# Side-chain edits to a minibinder against a Micrococcaceae alpha/beta fold hydrolase

The surface that the binder covers on this alpha/beta fold hydrolase from Micrococcaceae is largely hydrophobic. A loop rich in valine and leucine leads into a helix of similar character, and around them lie further loops and helices that carry arginines. The binder is a 68-residue minibinder with three helices.

Target sequence: MTTLFLTGGGLPGWIWDQVRAYVREGTEVVQFPDGTGTLKEHAQLVIEAMPPGEEQVTLVAHSVSATVAAQVASMVPRRLDGVLLISSLLPPRGKSLVDVLPLVGPKLVAPQLVKSGLKLSERRIRAMLPGVAEVVIDKLLREMGAFSGQVLADATGEPQWPARRGYVLTTQDTAVPAGMQSRVAKRFDATIYQLETGHLPMLTKARELARIIERFNS

Starting binder sequence: GVEDLTPEEKKKYAKAKPKVVKFIDFFLEAFESGIGKAMAAKIRKELVDHINKHPRATIAFSEKYMAD

Backbone model:
């Protein structure tokens, strides 16, 4: 079973390296363009990363990249054996991720977000990485880009989720509060796995996250 | 406005408004790095102003998207 990692927040793919070292199955990290591209284009990159033929995959989607997983589940649901979400938000059915904002919020936010993309500040990155070596933080800050704002503004298709659904709830997350994660996990009808860490468990709790992924895959 | 609400609607609005404002704050904080602090503050003010002017819509949003 191939596991495909979807990275949110414009973060570089190497953030998965420690997790991938512990996961026994074949793994791939899907590379997304820096700050650009449509939701459908991002979903197509995930599909292109899948093994040829009819072999199924498990998606592990972090943060806002869960919207890409939803689009993949609308386009090629038969290719998915499982979906594990980490610290994630999901758009309302048939809507965009920005549509989680009430009232006129989507109309106000979407144009600016499409223009700028989503990029975590240095201050927020450092706050998410207590106990992580400075050399790792410096590399991350040097190499990170932006997540496409168009992905967040595009309406998703209707996902047909596989039966195996999980959610890794990061209890100390200040980017996606635990209460919001709980609501997403309930709507996603997921098995919930908890980690006592912030928004970047693949860096702060890599060993524990890998164990969760192995349990989810087993 | 709020003065046009029935007593039952006023009770629902009093419960809904803080939940919706808290949700706006969490969501805008997630986007702040992309849109910048000044733009986030402007959007927040416009959304809170809209909430105050549209109490029934605020109740409906809370009941549809925030109630479990």
């Amino acid at each position: 079973m191939t596991t495909l990692f979807l990275t949110g927040g414009g973060l570089p793919g190497w953030i998965w390296d420690q997790v991938r070292a512990y996961v026994r199955e074949g793994t791939e990290v899907v590379q997304f363009p820096d700050g650009t591209g449509t939701l459908k284009e991002h979903a197509q990159l995930v599909i292109e990363a899948m093994p040829p033929g009819e072999e199924q995959v498990t998606l592990v989607a972090h943060s806002v990249s869960a919207t890409v997983a939803a689009q993949v589940a609308s386009m090629v649901p038969r290719r998915l054996d499982g979906v594990l979400l980490i610290s994630s938000l999901l758009p309302p059915r048939g809507k965009s991720l920005v549509d989680v904002l009430p009232l006129v919020g989507p109309k106000l936010v979407a144009p600016q977000l499409v223009k700028s993309g989503l990029k975590l500040s240095e201050r927020r990155i450092r706050a998410m990485l207590p106990g992580v070596a400075e050399v790792v933080i410096d590399k991350l800050l040097r190499e990170m880009g932006a997540f496409s704002g168009q992905v967040l503004a595009d309406a998703t298709g209707e996902p047909q989720w596989p039966a195996r659904r999980g959610y890794v709830l990061t209890t100390q997350d200040t980017a996606v509060p635990a209460g919001m994660q709980s609501r997403v996990a309930k709507r996603f009808d997921a098995t919930i796995y908890q980690l006592e860490t912030g928004h970047l468990p693949m860096l702060t709790k890599a060993r524990e996250l890998a164990r969760i992924i192995e349990r989810f895959n087993s | 406005g709020v003065e046009d609400l029935t007593p039952e609607e006023k009770k629902k609005y009093a419960k809904a408004k803080p939940k919706v404002v808290k949700f706006i704050d969490f969501f805008l904080e997630a986007f702040e790095s992309g849109i910048g602090k000044a733009m986030a503050a402007k959007i927040r003010k416009e959304l809170v102003d809209h909430i105050n002017k549209h109490p029934r819509a605020t109740i409906a949003f809370s009941e549809k998207y925030m109630a479990d």

All structures and binding outcomes here are computed, not measured. Each variant is made from the best design so far, called the parent, and compared with it.

## Glutamate 46 to glutamine

The binder is modified by changing glutamate 46 to glutamine, and its predicted affinity holds steady. Either side chain rests against target Leu108 from helix 2, so this contact appears not to need the charge. The backbone of binder Lys64 also gains a hydrogen bond to target Arg183, without evident benefit. The starting design remains the parent.

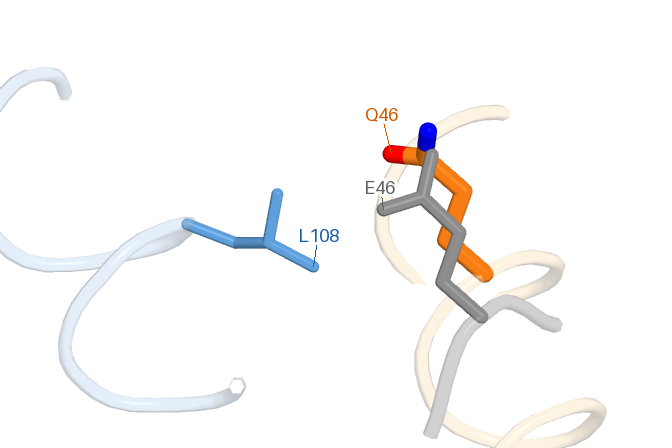
Glutamate 46 to glutamine beside target Leu108, with the old side chain in gray, the new one in orange and the target in blue. In every panel, a dashed line is a polar contact in that particular model; only those that persist from model to model count as bonds in the text.

## Leucine 28 to tyrosine and aspartate 68 to methionine

The outcome of leucine 28 to tyrosine with aspartate 68 to methionine is no change in modelled engagement. Binder Leu28, in helix 1, only grazes target Val109, and tyrosine finds no lasting partner. At the binder's C terminus, Met68 trades a faint contact with target Arg183 for packing against Ala178, Gly179 and Ser182. Losses elsewhere, including binder Met39 against target Gln112, may offset this. Neither edit is kept.

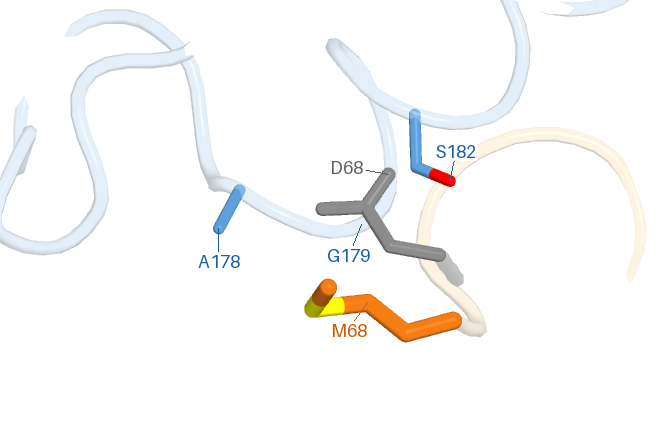
Aspartate 68 to methionine near target Ala178, Gly179 and Ser182, with the old binder laid onto the new pose.

## Alanine 30 to glutamine

The alanine 30 to glutamine variant is predicted to bind on par with the parent. In helix 1, alanine just reaches target Leu118 and Arg124. Glutamine lies against Leu118 and hydrogen bonds to the backbone of target Ala175, but binder Phe23 and Ile43 lose target Val100 and Leu108, respectively. The gains and losses may cancel, and the parent stays.

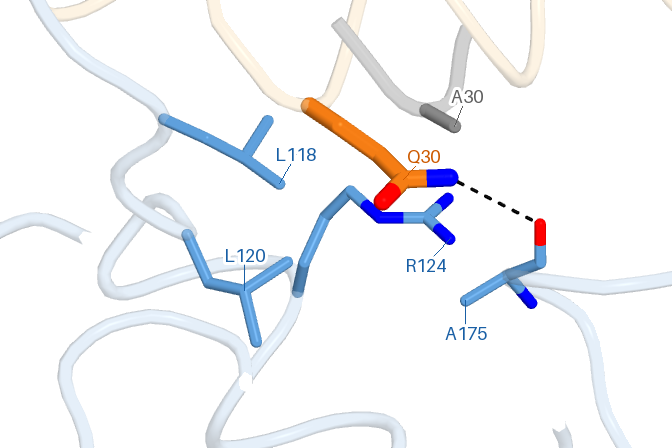
Alanine 30 to glutamine among target Leu118, Leu120, Arg124 and Ala175.

## Alanine 57 to valine

Effect on affinity of alanine 57 to valine: none expected. The larger side chain in helix 3 turns a glancing contact with target Leu103 into hydrophobic packing. Binder His50 and Ile51 already cover that leucine in the parent, so further burial may be worth little. Alanine is retained.

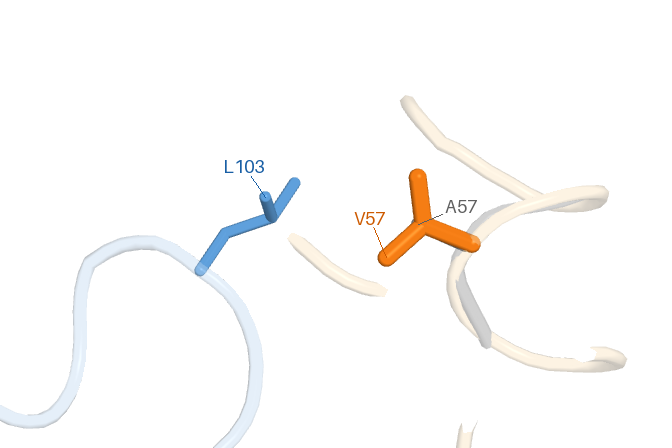
Alanine 57 to valine beside target Leu103, with the old binder laid onto the new pose.

## Phenylalanine 27 to valine and isoleucine 43 to leucine

The binder is modified through phenylalanine 27 to valine and isoleucine 43 to leucine, and its computed affinity holds steady. In helix 1, Val27 keeps the ring's contact with target Leu101 but not Val100. In helix 2, Leu43 meets target Leu108 as isoleucine does. Both positions stay hydrophobic and keep a partner, which may be why the pair is tolerated. The parent is unchanged.

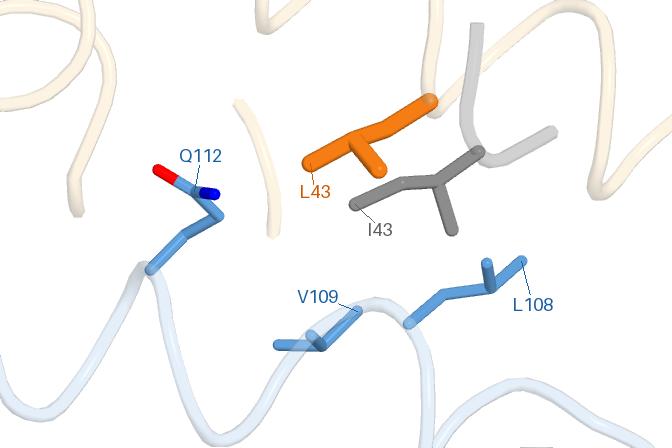
Isoleucine 43 to leucine near target Leu108, Val109 and Gln112.

## Phenylalanine 23 to isoleucine and isoleucine 35 to methionine

For phenylalanine 23 to isoleucine with isoleucine 35 to methionine, the predicted outcome is unchanged engagement. Both sit in helix 1. Binder Phe23 lies among target Val100, Leu101, Pro102 and Met180, whereas Ile23 holds no consistent contact. Binder Met35 keeps the existing contact with target Gln112. The contacts do not explain why losing the ring has no apparent cost. Neither edit is carried forward.

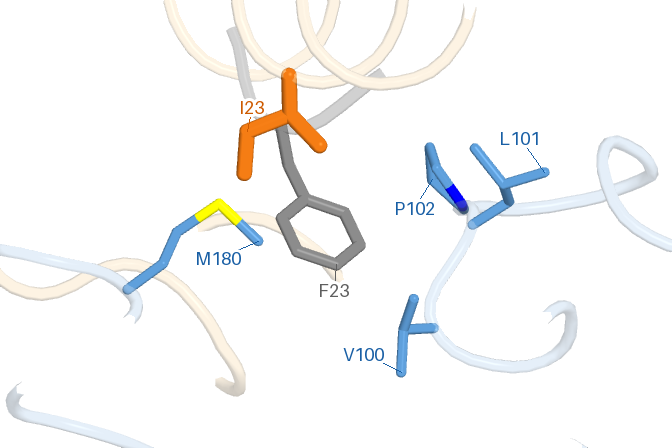
Phenylalanine 23 to isoleucine with target Val100, Leu101, Pro102 and Met180.

## Lysine 64 to glutamate

For the lysine 64 to glutamate variant, modelled binding is level with that of the parent. This helix 3 lysine has no stable target partner, and glutamate only brushes target Arg183. An acid suits an arginine in principle, but no salt bridge appears. Lysine stays.

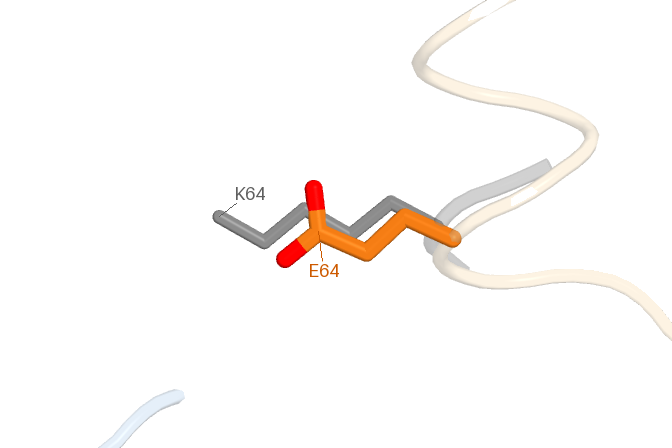
Lysine 64 to glutamate, with the old binder laid onto the new pose and no target residue close enough to draw.

## Phenylalanine 61 to tyrosine

Predicted effect on affinity of phenylalanine 61 to tyrosine: strongly beneficial. The helix 3 ring stays against target Val100, Leu101 and Pro102, and its new hydroxyl hydrogen bonds to the backbone of Val100. Loops often leave backbone groups available, and tyrosine seems to satisfy one without giving up any of the ring's packing.

Helix 1 may contribute as well. Binder Glu29 gains a hydrogen bond to target Ser121, while binder Ala30 settles against target Leu118 and bonds backbone to backbone with Lys119. This variant becomes the parent.

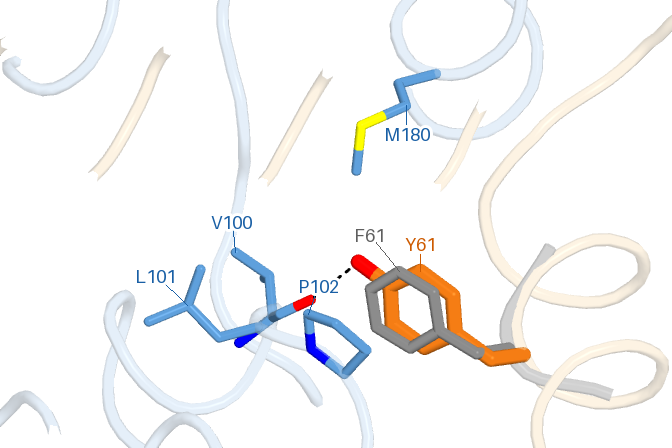
Phenylalanine 61 to tyrosine with target Val100, Leu101, Pro102 and Met180, the old binder laid onto the new pose.

## Tyrosine 65 to arginine

The binder is modified by changing tyrosine 65 to arginine, and its predicted affinity falls. From helix 3, tyrosine skims target Pro92, Asp99, Gly179, Met180 and Arg183, whereas arginine skims only Val100 and Arg183. The pose shifts, and binder Glu29 loses target Ser121 and Arg124. The ring may help seat the binder despite its light contacts, or a positive charge may be unwelcome near Arg183. The edit is dropped.

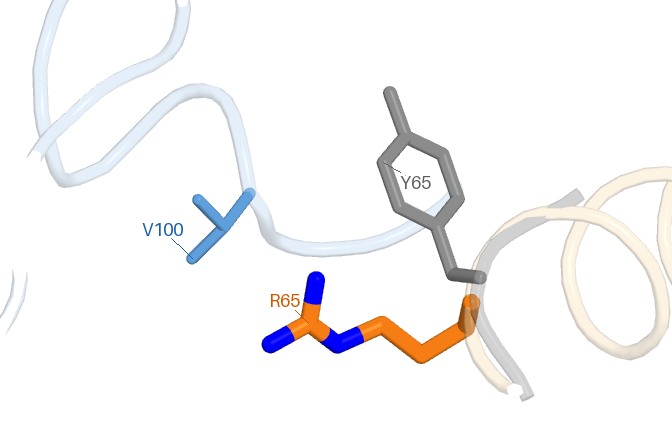
Tyrosine 65 to arginine near target Val100, with the old binder laid onto the new pose.

## Alanine 30 to leucine

The outcome of alanine 30 to leucine is a loss in computed engagement. In this parent, alanine sits against target Leu118 and shares a backbone hydrogen bond with target Lys119. Leucine lacks that bond and only grazes target Leu89 and Leu118. The binder shifts, and its Glu29 loses the bond to target Ser121.

Glutamine is tolerated here in the starting design, which has neither bond to lose. Extra bulk may therefore become costly once helix 1 sits this close. The parent keeps alanine.

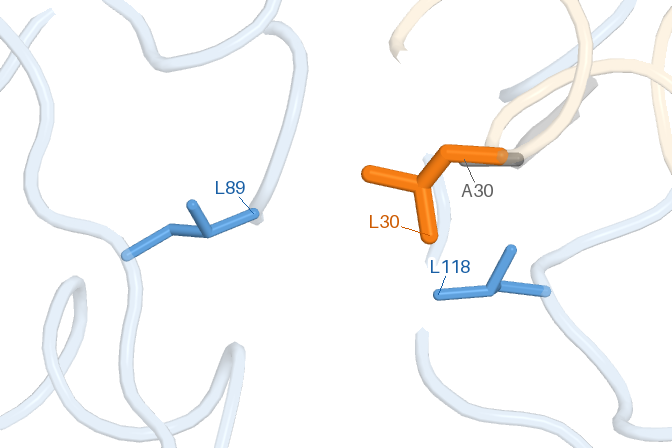
Alanine 30 to leucine near target Leu89 and Leu118, with the old binder laid onto the new pose.

## Phenylalanine 27 to tyrosine

The phenylalanine 27 to tyrosine variant is expected to bind about as well as the parent. The ring exchanges target Leu101 and Val109 for Leu118 and Ala175, and gains a hydrogen bond to the Ala175 backbone. Unlike binder Tyr61, it gives up its old packing as it makes the bond, which may explain the even result. The edit is not kept.

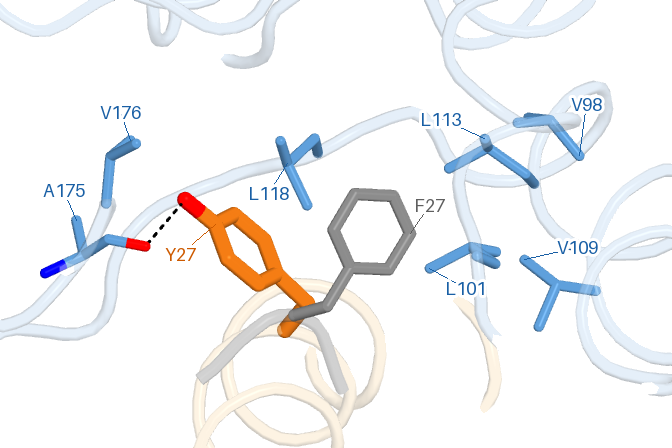
Phenylalanine 27 to tyrosine among target residues including Leu101, Val109, Leu118 and Ala175.

## Phenylalanine 31 to methionine

Computed effect on affinity of phenylalanine 31 to methionine: strongly beneficial. This helix 1 position keeps target Val109 and Leu113 and adds Gln112, while binder Phe27 now reaches target Leu118. A flexible, unbranched chain probably follows the face of the target helix more closely than a rigid ring can. Binder Glu46 loses target Leu108, but the variant still becomes the parent, carrying Met31 and Tyr61.

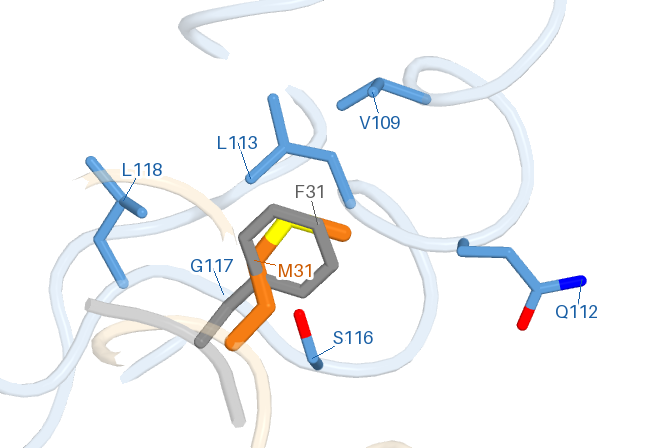
Phenylalanine 31 to methionine among target residues including Val109, Gln112, Leu113 and Leu118.

## Phenylalanine 26 to isoleucine and methionine 66 to arginine

The binder is modified through phenylalanine 26 to isoleucine and methionine 66 to arginine, and its modelled affinity falls sharply. In helix 1, Phe26 spans target Leu120, Arg124, Met128 and Ala175, and isoleucine leaves these for Pro177 and Met180. In helix 3, Arg66 gives up methionine's contact with target Met180 and brings a positive charge close to target Arg183. Lost packing and repulsion are both plausible causes, and this variant cannot separate them. Both edits are dropped.

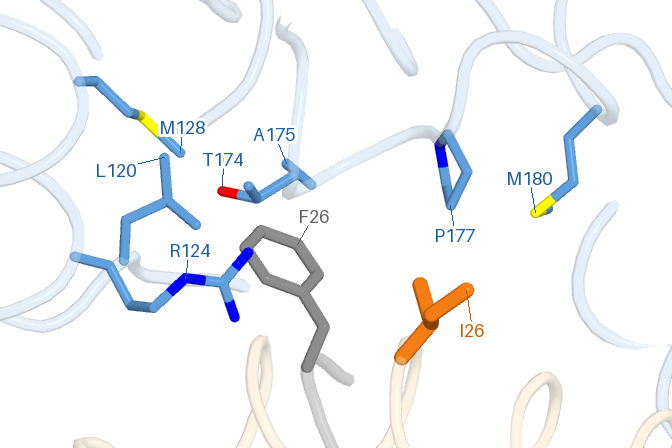
Phenylalanine 26 to isoleucine among target residues including Leu120, Arg124, Met128, Ala175, Pro177 and Met180.

## Phenylalanine 27 to valine and alanine 67 to aspartate

The outcome of phenylalanine 27 to valine with alanine 67 to aspartate is an improvement in predicted engagement. Binder Val27 keeps target Leu101 and lets go of Leu118. In the binder's terminal loop, Ala67 lies against target Gly179 and Arg183 and shares a backbone hydrogen bond with Gly179. Asp67 instead bonds to Arg183 through its own backbone.

A negative charge may suit that arginine's surroundings, although no salt bridge is seen. Neither edit is tested alone, so the gain belongs to the pair. Both are carried forward.

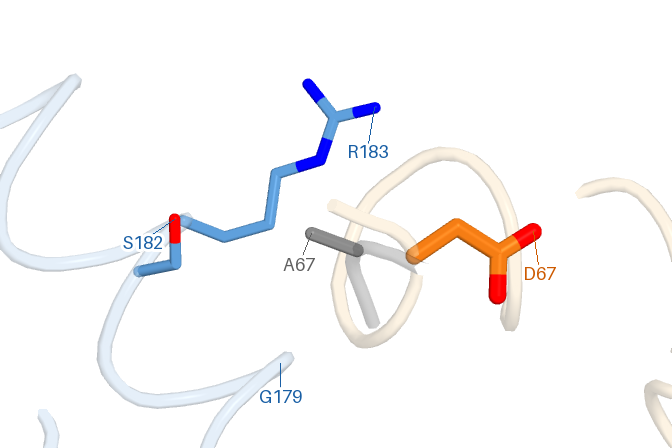
Alanine 67 to aspartate near target Gly179, Ser182 and Arg183.

## Methionine 66 to isoleucine

The methionine 66 to isoleucine variant is predicted to bind more weakly than the parent. Both side chains meet target Met180, so the contacts do not account for the loss. A beta-branched residue may fit the end of helix 3 less comfortably. Methionine stays.

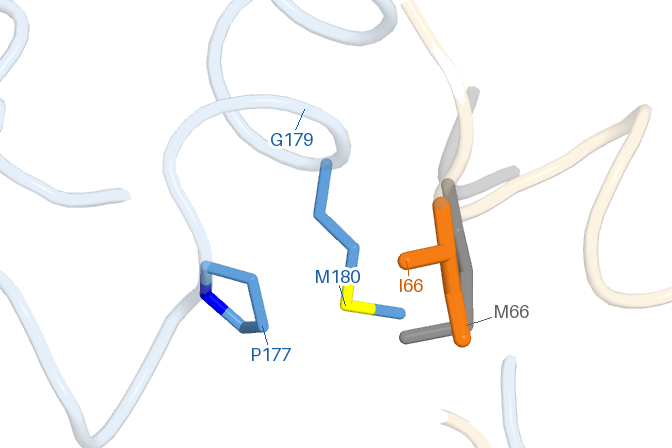
Methionine 66 to isoleucine near target Pro177, Gly179 and Met180.

## The best design and what the target wants

The best design carries phenylalanine 27 to valine, phenylalanine 31 to methionine, phenylalanine 61 to tyrosine and alanine 67 to aspartate. It ranks far above the start in predicted binding, and its interface is modelled with confidence.

Final binder sequence: GVEDLTPEEKKKYAKAKPKVVKFIDFVLEAMESGIGKAMAAKIRKELVDHINKHPRATIAYSEKYMDD

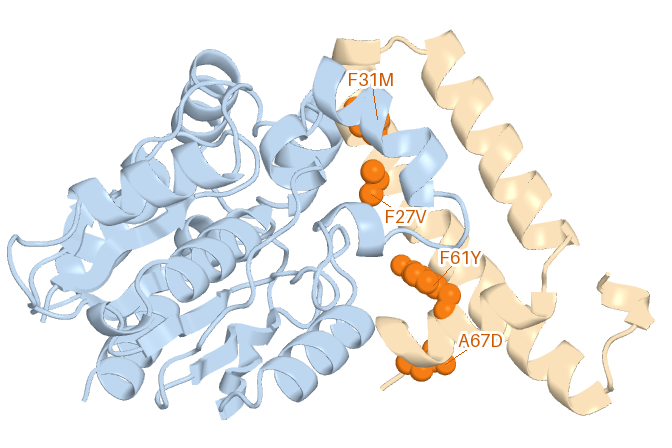
The final complex, with the target in pale blue, the binder in pale orange and the side chains that differ from the start as orange spheres.

The predictions favor hydrophobic cover from target Val100 to Leu113, supported by hydrogen bonds to loop backbone. The clearest preferences are tyrosine at binder position 61, which both packs and bonds at target Val100, and flexible methionine at binder position 31, against target Val109, Gln112 and Leu113.

They also favor keeping the binder's small Ala30 near target Leu118 and Lys119, its aromatic Tyr65, and its unbranched Met66 against target Met180. Binder Glu29, never edited, ends up hydrogen bonded to target Ser121 and salt bridged to Arg123 and Arg124. Support for binder Phe26, Val27 and Asp67 comes only from paired edits, and position 27 accepts both small hydrophobic and aromatic side chains.

The predictions disfavor leucine at binder position 30, isoleucine at 66 and, more tentatively, positive charge near target Arg183. Added contacts at binder positions 57 and 68 bring no computed gain, nor do new hydrogen bonds that come with a loss of the side chain's existing packing.